Client: What is the target, and where does the binder sit?

Consultant: It is a DUF2007 domain-containing protein from Alphaproteobacteria. The binder, a nanobody, covers a mostly helical patch of nonpolar side chains bordered by acidic ones. Every structure and effect on binding here comes from computation rather than experiment.

Client: The target sequence is: MIEVHRTNDPVEMSFVQAVLKEAGIKTFVTDDQTSSLYGGSLKQLRPRLMVADDDAEEAKRLLKEAFAEIAKSEGA

The starting nanobody, numbered sequentially rather than by an antibody scheme, is: EVQLVESGGGLVQPGRSLTLSCAASGFTVSTYLMGWYRQAPGKQRELVAAIAGRIIAYADSVKGRFTISRDNAKNSIYLQMNSLRPEDTALYYCAAHSLRRSESYWGQGTQVTVSS

Predicted complex (target, then binder):
């Protein structure tokens, strides 16, 4: 399993999963919920978007292209 | 300030259609990651459809029935919902995400109820 994206924003995570699903790539989100000894000082780990090793290059390429398209629009 | 105002919800019979609208202000919809989410009572909020740049994606449960679109002249996004089913009953939210600011914004939601 290879990490291809990481975010704690549910809108961003939903989007990247949907992009990869449209390309036929199965995705897995690691739920890094961790109990803290002191009520949260270490509990905020960013969820990771994981794919099979064989899918990692294509997944990274697709996400890079998607974010580049959005960045072009923001630059206008 | 960023504002999202949903409209178009209502009570409809199964098999019918409904169009939701989300009017945005304070930003340009073409420059943000935009989406429709829904939350049924007792369930987690889930993605229905998203649009960013040229990319469009749907939840499996709505593919072939729902269509997201964007109208840059009206600074709005839409959700055309066809062949509605009782399980589509939920509060539907418009959401926007700025990749640059790493921030998300939500509307107040519009209720869609599909019942015989």
């Amino acid at each position: 399993m290879i990490e291809v994206h990481r975010t704690n924003d549910p809108v961003e995570m939903s989007f990247v999963q949907a992009v990869l699903k449209e390309a036929g790539i199965k995705t897995f989100v690691t739920d890094d919920q961790t109990s803290s000894l002191y009520g949260g000082s270490l509990k905020q780990l960013r969820p990771r978007l994981m794919v099979a090793d064989d899918d990692a290059e294509e997944a990274k390429r697709l996400l890079k292209e998607a974010f580049a398209e959005i960045a072009k629009s923001e630059g206008a | 300030e960023v504002q999202l105002v949903e409209s178009g919800g209502g009570l409809v019979q199964p098999g019918r259609s409904l169009t939701l609208s989300c009017a945005a202000s304070g930003f340009t919809v073409s420059t943000y990651l935009m989406g429709w989410y829904r939350q049924a009572p007792g369930k987690q909020r889930e993605l229905v459809a998203a649009i960013a740049g040229r990319i469009i994606a749907y939840a499996d449960s709505v593919k072939g029935r729902f269509t997201i679109s964007r109208d840059n002249a009206k600074n709005s996004i839409y959700l055309q919902m066809n062949s509605l089913r009782p399980e589509d009953t939920a509060l539907y939210y418009c959401a926007a995400h700025s990749l640059r600011r790493s921030e998300s914004y939500w509307g107040q939601g519009t209720q869609v109820t599909v019942s015989s």

In its CDR2, R54 forms a salt bridge with target E69. Does R54K make a better binder?

Consultant: No, it is predicted to be no different. Lysine only grazes E69, suggesting that the bridge contributes little. The starting design remains the current lead.

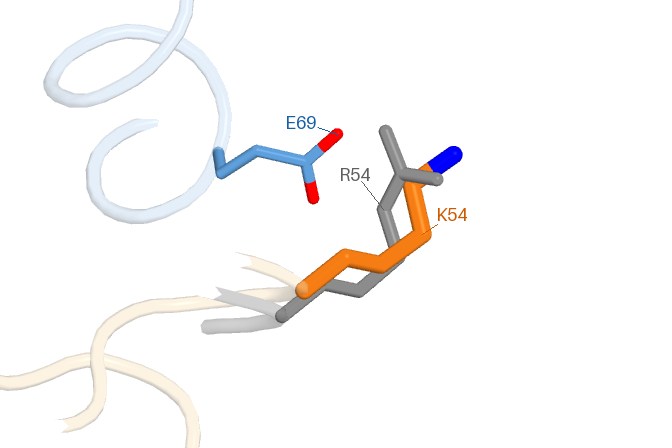
R54K beside target E69, with the old side chain gray, the new one orange and target residues blue. In every panel, a dashed line is a polar contact in that particular model; some don't hold up in repeat predictions, and the text doesn't count them.

Client: L33 in CDR1 rests against target F15. Is the L33T variant tighter or looser?

Consultant: Neither; predicted affinity matches the current lead, so L33 stays. The smaller threonine still reaches F15, which may be enough.

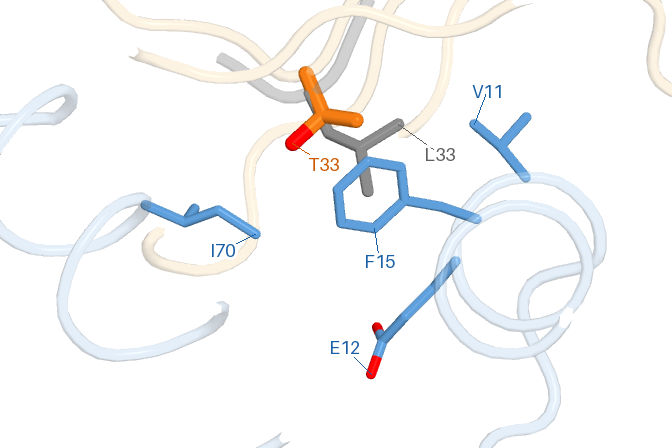
L33T with target V11, E12, F15 and I70.

Client: A57 in CDR2 touches target A18. Does the A57V variant bind more tightly or more loosely?

Consultant: More tightly, by prediction, and it becomes the current lead. Valine meets target F15 and V19 as well as A18, so its branches probably fill a hydrophobic gap. Framework Y37 also trades packing against target S14 for a hydrogen bond.

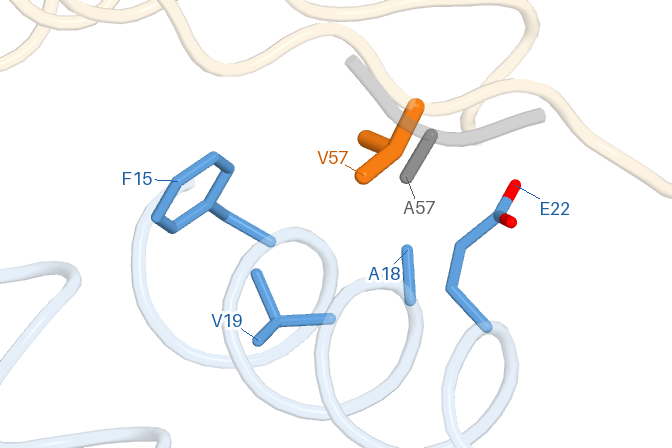
A57V with target F15, A18, V19 and E22.

Client: V29 in CDR1 has no steady contact, and G53 in CDR2 skims target E69 and S73. Would V29I with G53A change binding?

Consultant: Essentially not, in the predictions, and the pair is set aside. I29 makes no lasting contact either, while A53 settles against target E69 and I70 without a net gain.

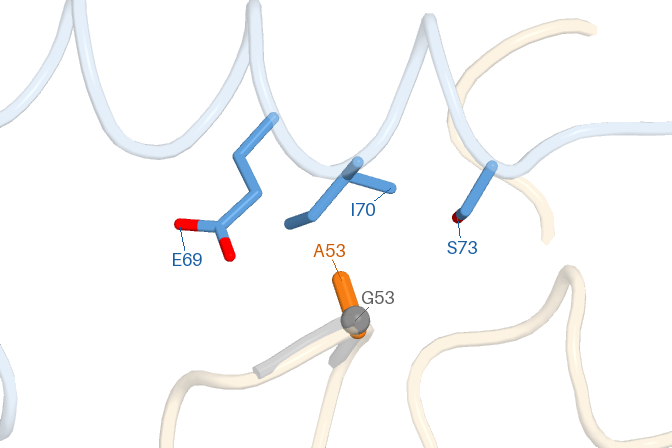
G53A with target E69, I70 and S73.

Client: S104 in CDR3 hydrogen-bonds to target D9 and touches V11. Is S104G likely to hurt?

Consultant: Yes, it is expected to. Glycine loses both contacts, and the missing hydroxyl bond to the aspartate is a likely cause.

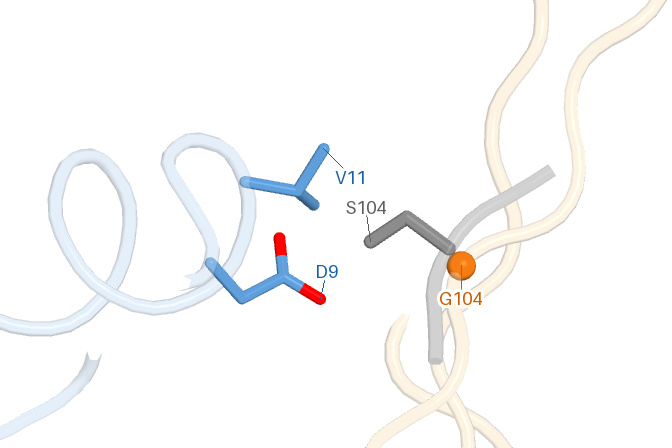
S104G with target D9 and V11.

Client: S30 in CDR1 just brushes target S73. Does S30N improve the binder?

Consultant: No, computed binding is about the same. Asparagine also only brushes S73, probably too lightly to matter.

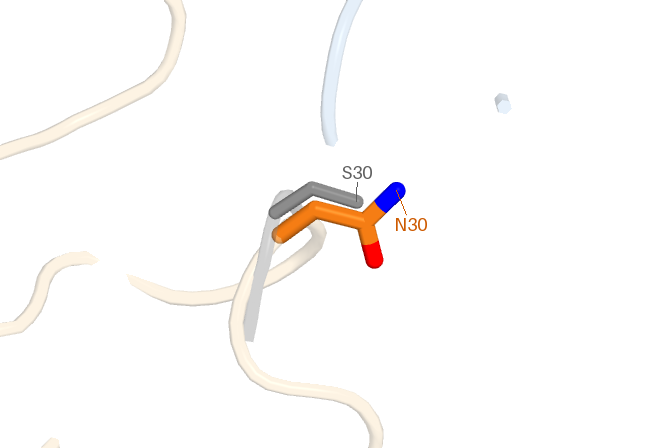
S30N, with no target residue close enough to show.

Client: T31 in CDR1 lies against target S73 and E74, and binder S104 engages target D9 and V11. Is T31Q with S104K tighter or looser?

Consultant: Looser, as modelled. Q31 bonds to the backbone of target A76, but K104 touches D9 without a hydrogen bond. Binder Y37 and H97 also lose their bonds to target S14 and E12. These losses may explain the drop, though the round isolates neither substitution.

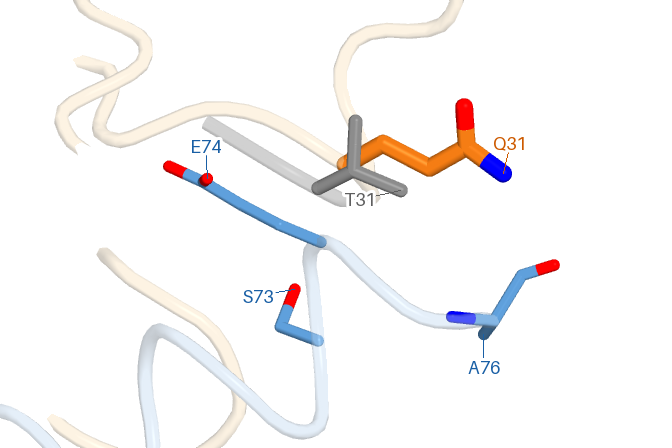
T31Q with target S73, E74 and A76.

Client: In CDR2, G53 skims target E69 and S73, and Y58 grazes target E22. Does G53A with Y58F tighten or loosen binding?

Consultant: It is predicted to tighten it, and both join the current lead. A53 presses against target E69 and I70, while F58 still only grazes E22. Alanine makes those same contacts alongside V29I without a net benefit, so contacts don't settle which substitution helps.

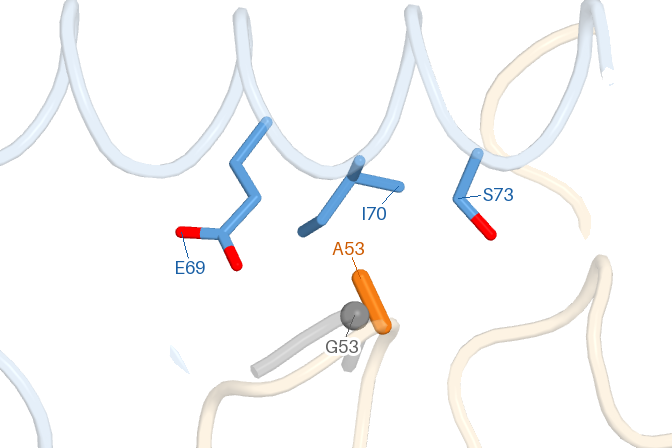
G53A near target E69, I70 and S73.

Client: Binder V57 nestles among target F15, A18 and V19. Would V57Y bind any differently?

Consultant: Yes, far more weakly, by prediction. Tyrosine keeps only A18. Its ring is probably too large for the space that valine fills.

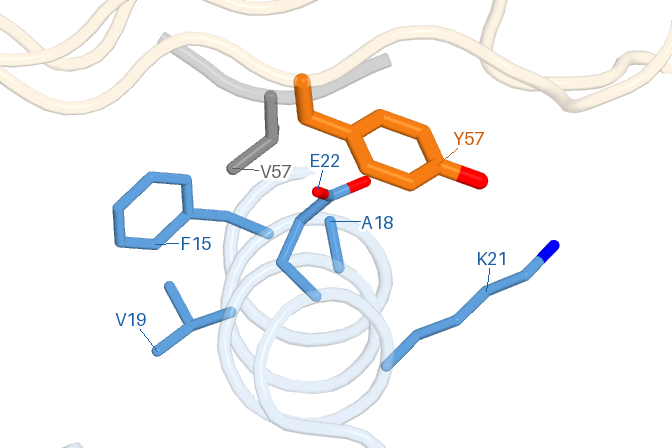
V57Y with target F15, A18, V19, K21 and E22.

Client: E103 in CDR3 scarcely reaches target D9. Is E103H likely to hurt?

Consultant: No, predicted binding holds steady, and E103 stays. Histidine is just as marginal, so removing this negative charge near D9 seems to offer little.

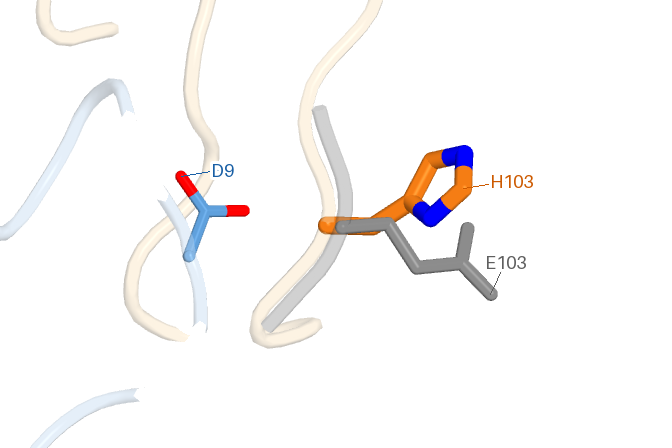
E103H beside target D9.

Client: Binder R54 still pairs with target E69. Does R54S make a better binder?

Consultant: No, it is computed to be much the same. Serine hardly reaches E69, which again suggests a dispensable salt bridge, perhaps because water competes for the charges.

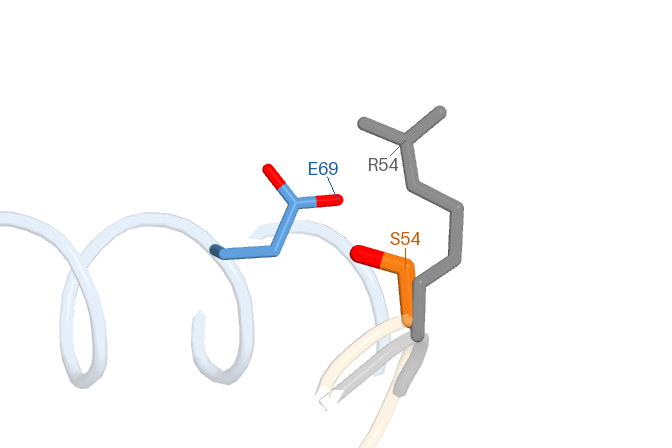
R54S beside target E69.

Client: S104E replaces the binder's serine at target D9 and V11. Tighter or looser than the current lead?

Consultant: Far looser, in the prediction. No reliable bound arrangement emerges, so the new contacts are unknown. Repulsion between glutamate and D9 is a plausible cause.

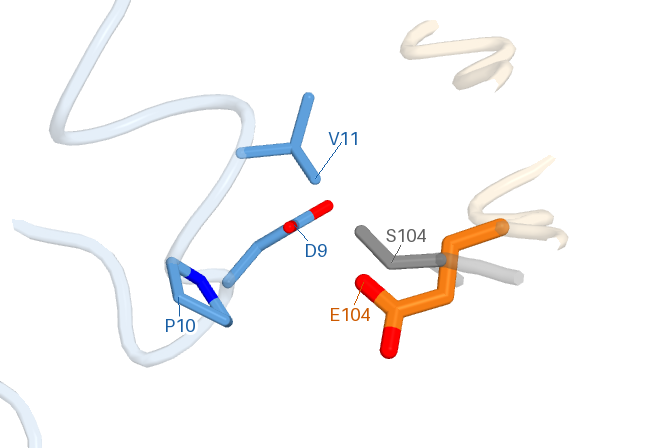
S104E with target D9, P10 and V11.

Client: Binder E103 grazes target D9, while binder S104 bonds to it and touches target V11. Does E103S with S104N bind more tightly or more loosely?

Consultant: More loosely, as modelled. S103 has no steady contact, yet N104 keeps both the D9 bond and the V11 contact. The contacts offer no clear explanation, and this round cannot separate the two substitutions.

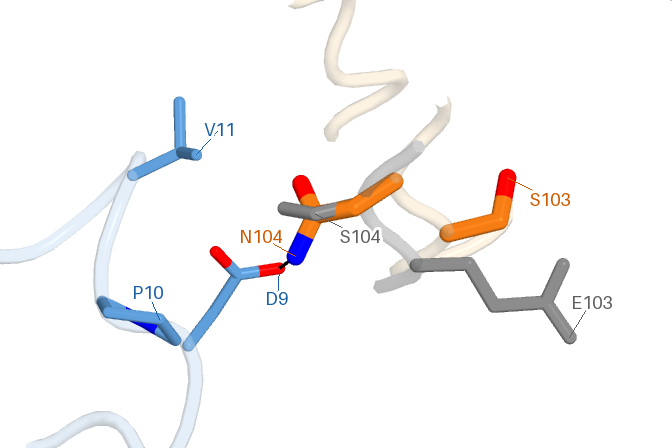
S104N and E103S with target D9, P10 and V11.

Client: I55 in CDR2 sits against target F15, A66 and E69. Would I55M change binding?

Consultant: Yes, it is predicted to weaken it, although methionine keeps those partners and adds target I70. Contacts alone don't explain this; the stiffer, branched isoleucine may simply fit better.

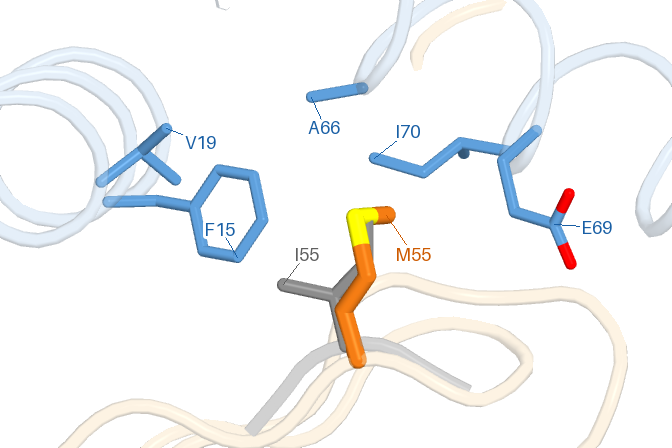
I55M with target F15, V19, A66, E69 and I70.

Client: Is S104N alone, replacing the serine that meets target D9 and V11, likely to hurt?

Consultant: Yes, weaker binding is expected. Asparagine touches both, here without the hydrogen bond. Since the paired variant keeps that bond and also falls behind, serine's small size and geometry probably matter too.

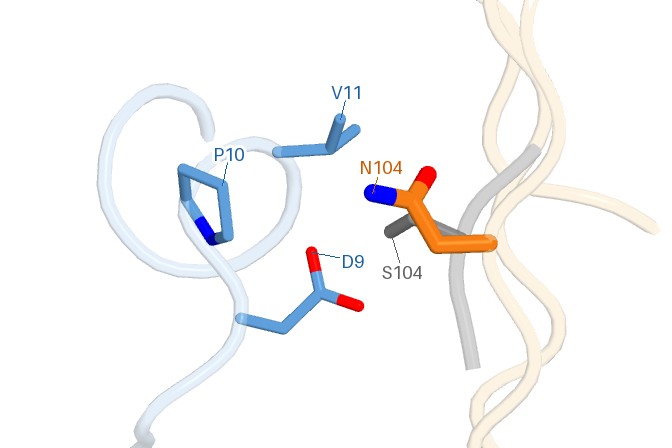
S104N with target D9, P10 and V11.

Client: L99 in CDR3 contacts target E12, F67 and I70. Does L99F make a better binder?

Consultant: Yes, by prediction, and it joins the current lead. Phenylalanine keeps those contacts, reaches target F15 and forms a backbone hydrogen bond to target E74. Its ring likely suits the two target phenylalanines, outweighing a lost salt bridge between framework D60 and target K21.

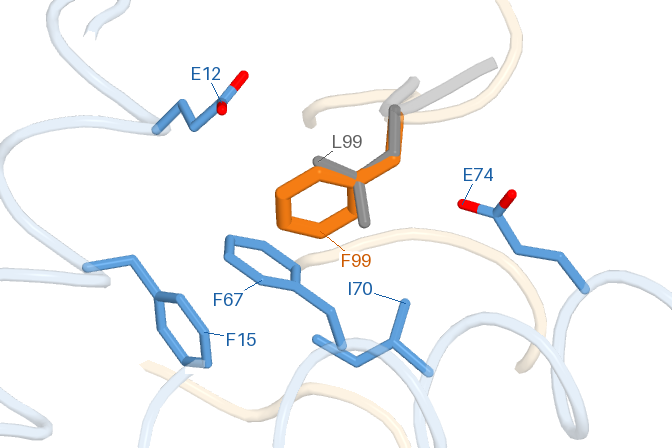
L99F with target E12, F15, F67, I70 and E74.

Client: Binder V57 now touches target F15, A18, V19 and E22. Is the V57M variant tighter or looser?

Consultant: Far looser, as computed. Methionine loses F15, and binder F58 loses its backbone bond to target E22, although binder D60 regains its salt bridge. As with tyrosine, a longer side chain seems to fit poorly.

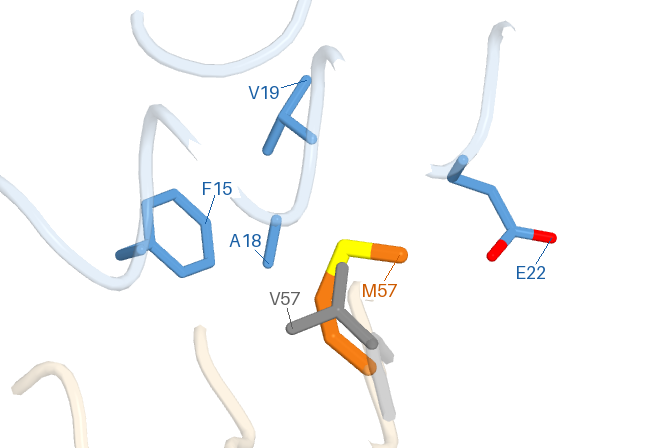
V57M with target F15, A18, V19 and E22.

Client: Binder T31 now only skims target S73 and E74. Does T31N tighten or loosen binding?

Consultant: Neither; it is predicted to bind about as well, so T31 stays. Asparagine brushes target S73 through A76, apparently too lightly to count.

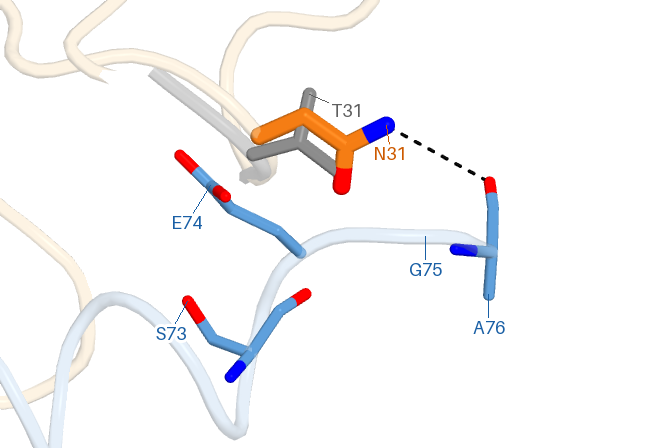
T31N with target S73, E74, G75 and A76.

Client: Which variant ranks best overall?

Consultant: The one carrying G53A, A57V, Y58F and L99F. Its predicted binding is far better than the start's, with moderate confidence in the modelled interface. Its sequence is: EVQLVESGGGLVQPGRSLTLSCAASGFTVSTYLMGWYRQAPGKQRELVAAIAARIIVFADSVKGRFTISRDNAKNSIYLQMNSLRPEDTALYYCAAHSFRRSESYWGQGTQVTVSS

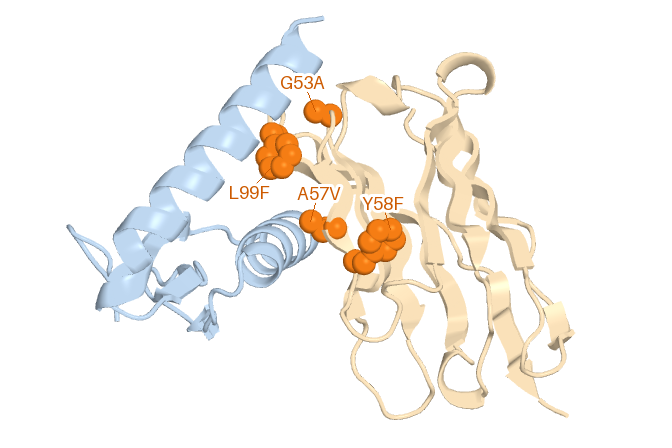
The final complex, with the target pale blue, the binder pale orange and side chains that differ from the start as orange spheres.

Client: What does this target want from a binder?

Consultant: The predictions favor closely fitted hydrophobic side chains around target F15: compact valine at binder position 57, isoleucine over methionine at 55, and phenylalanine at 99, which also meets target F67 and I70. They favor binder A53 and F58 as a pair. At target D9 they prefer a small hydrogen-bond donor, with binder S104 ahead of every replacement tried. Binder H97 and Y37 add hydrogen bonds nearby, though neither is tested by substitution.

The changes tried at binder positions 30, 33, 54 and 103 make little predicted difference on their own, as does T31N. What the predictions disfavor is a long or bulky side chain at 57 and any loss of serine at 104, above all to a glutamate facing target D9.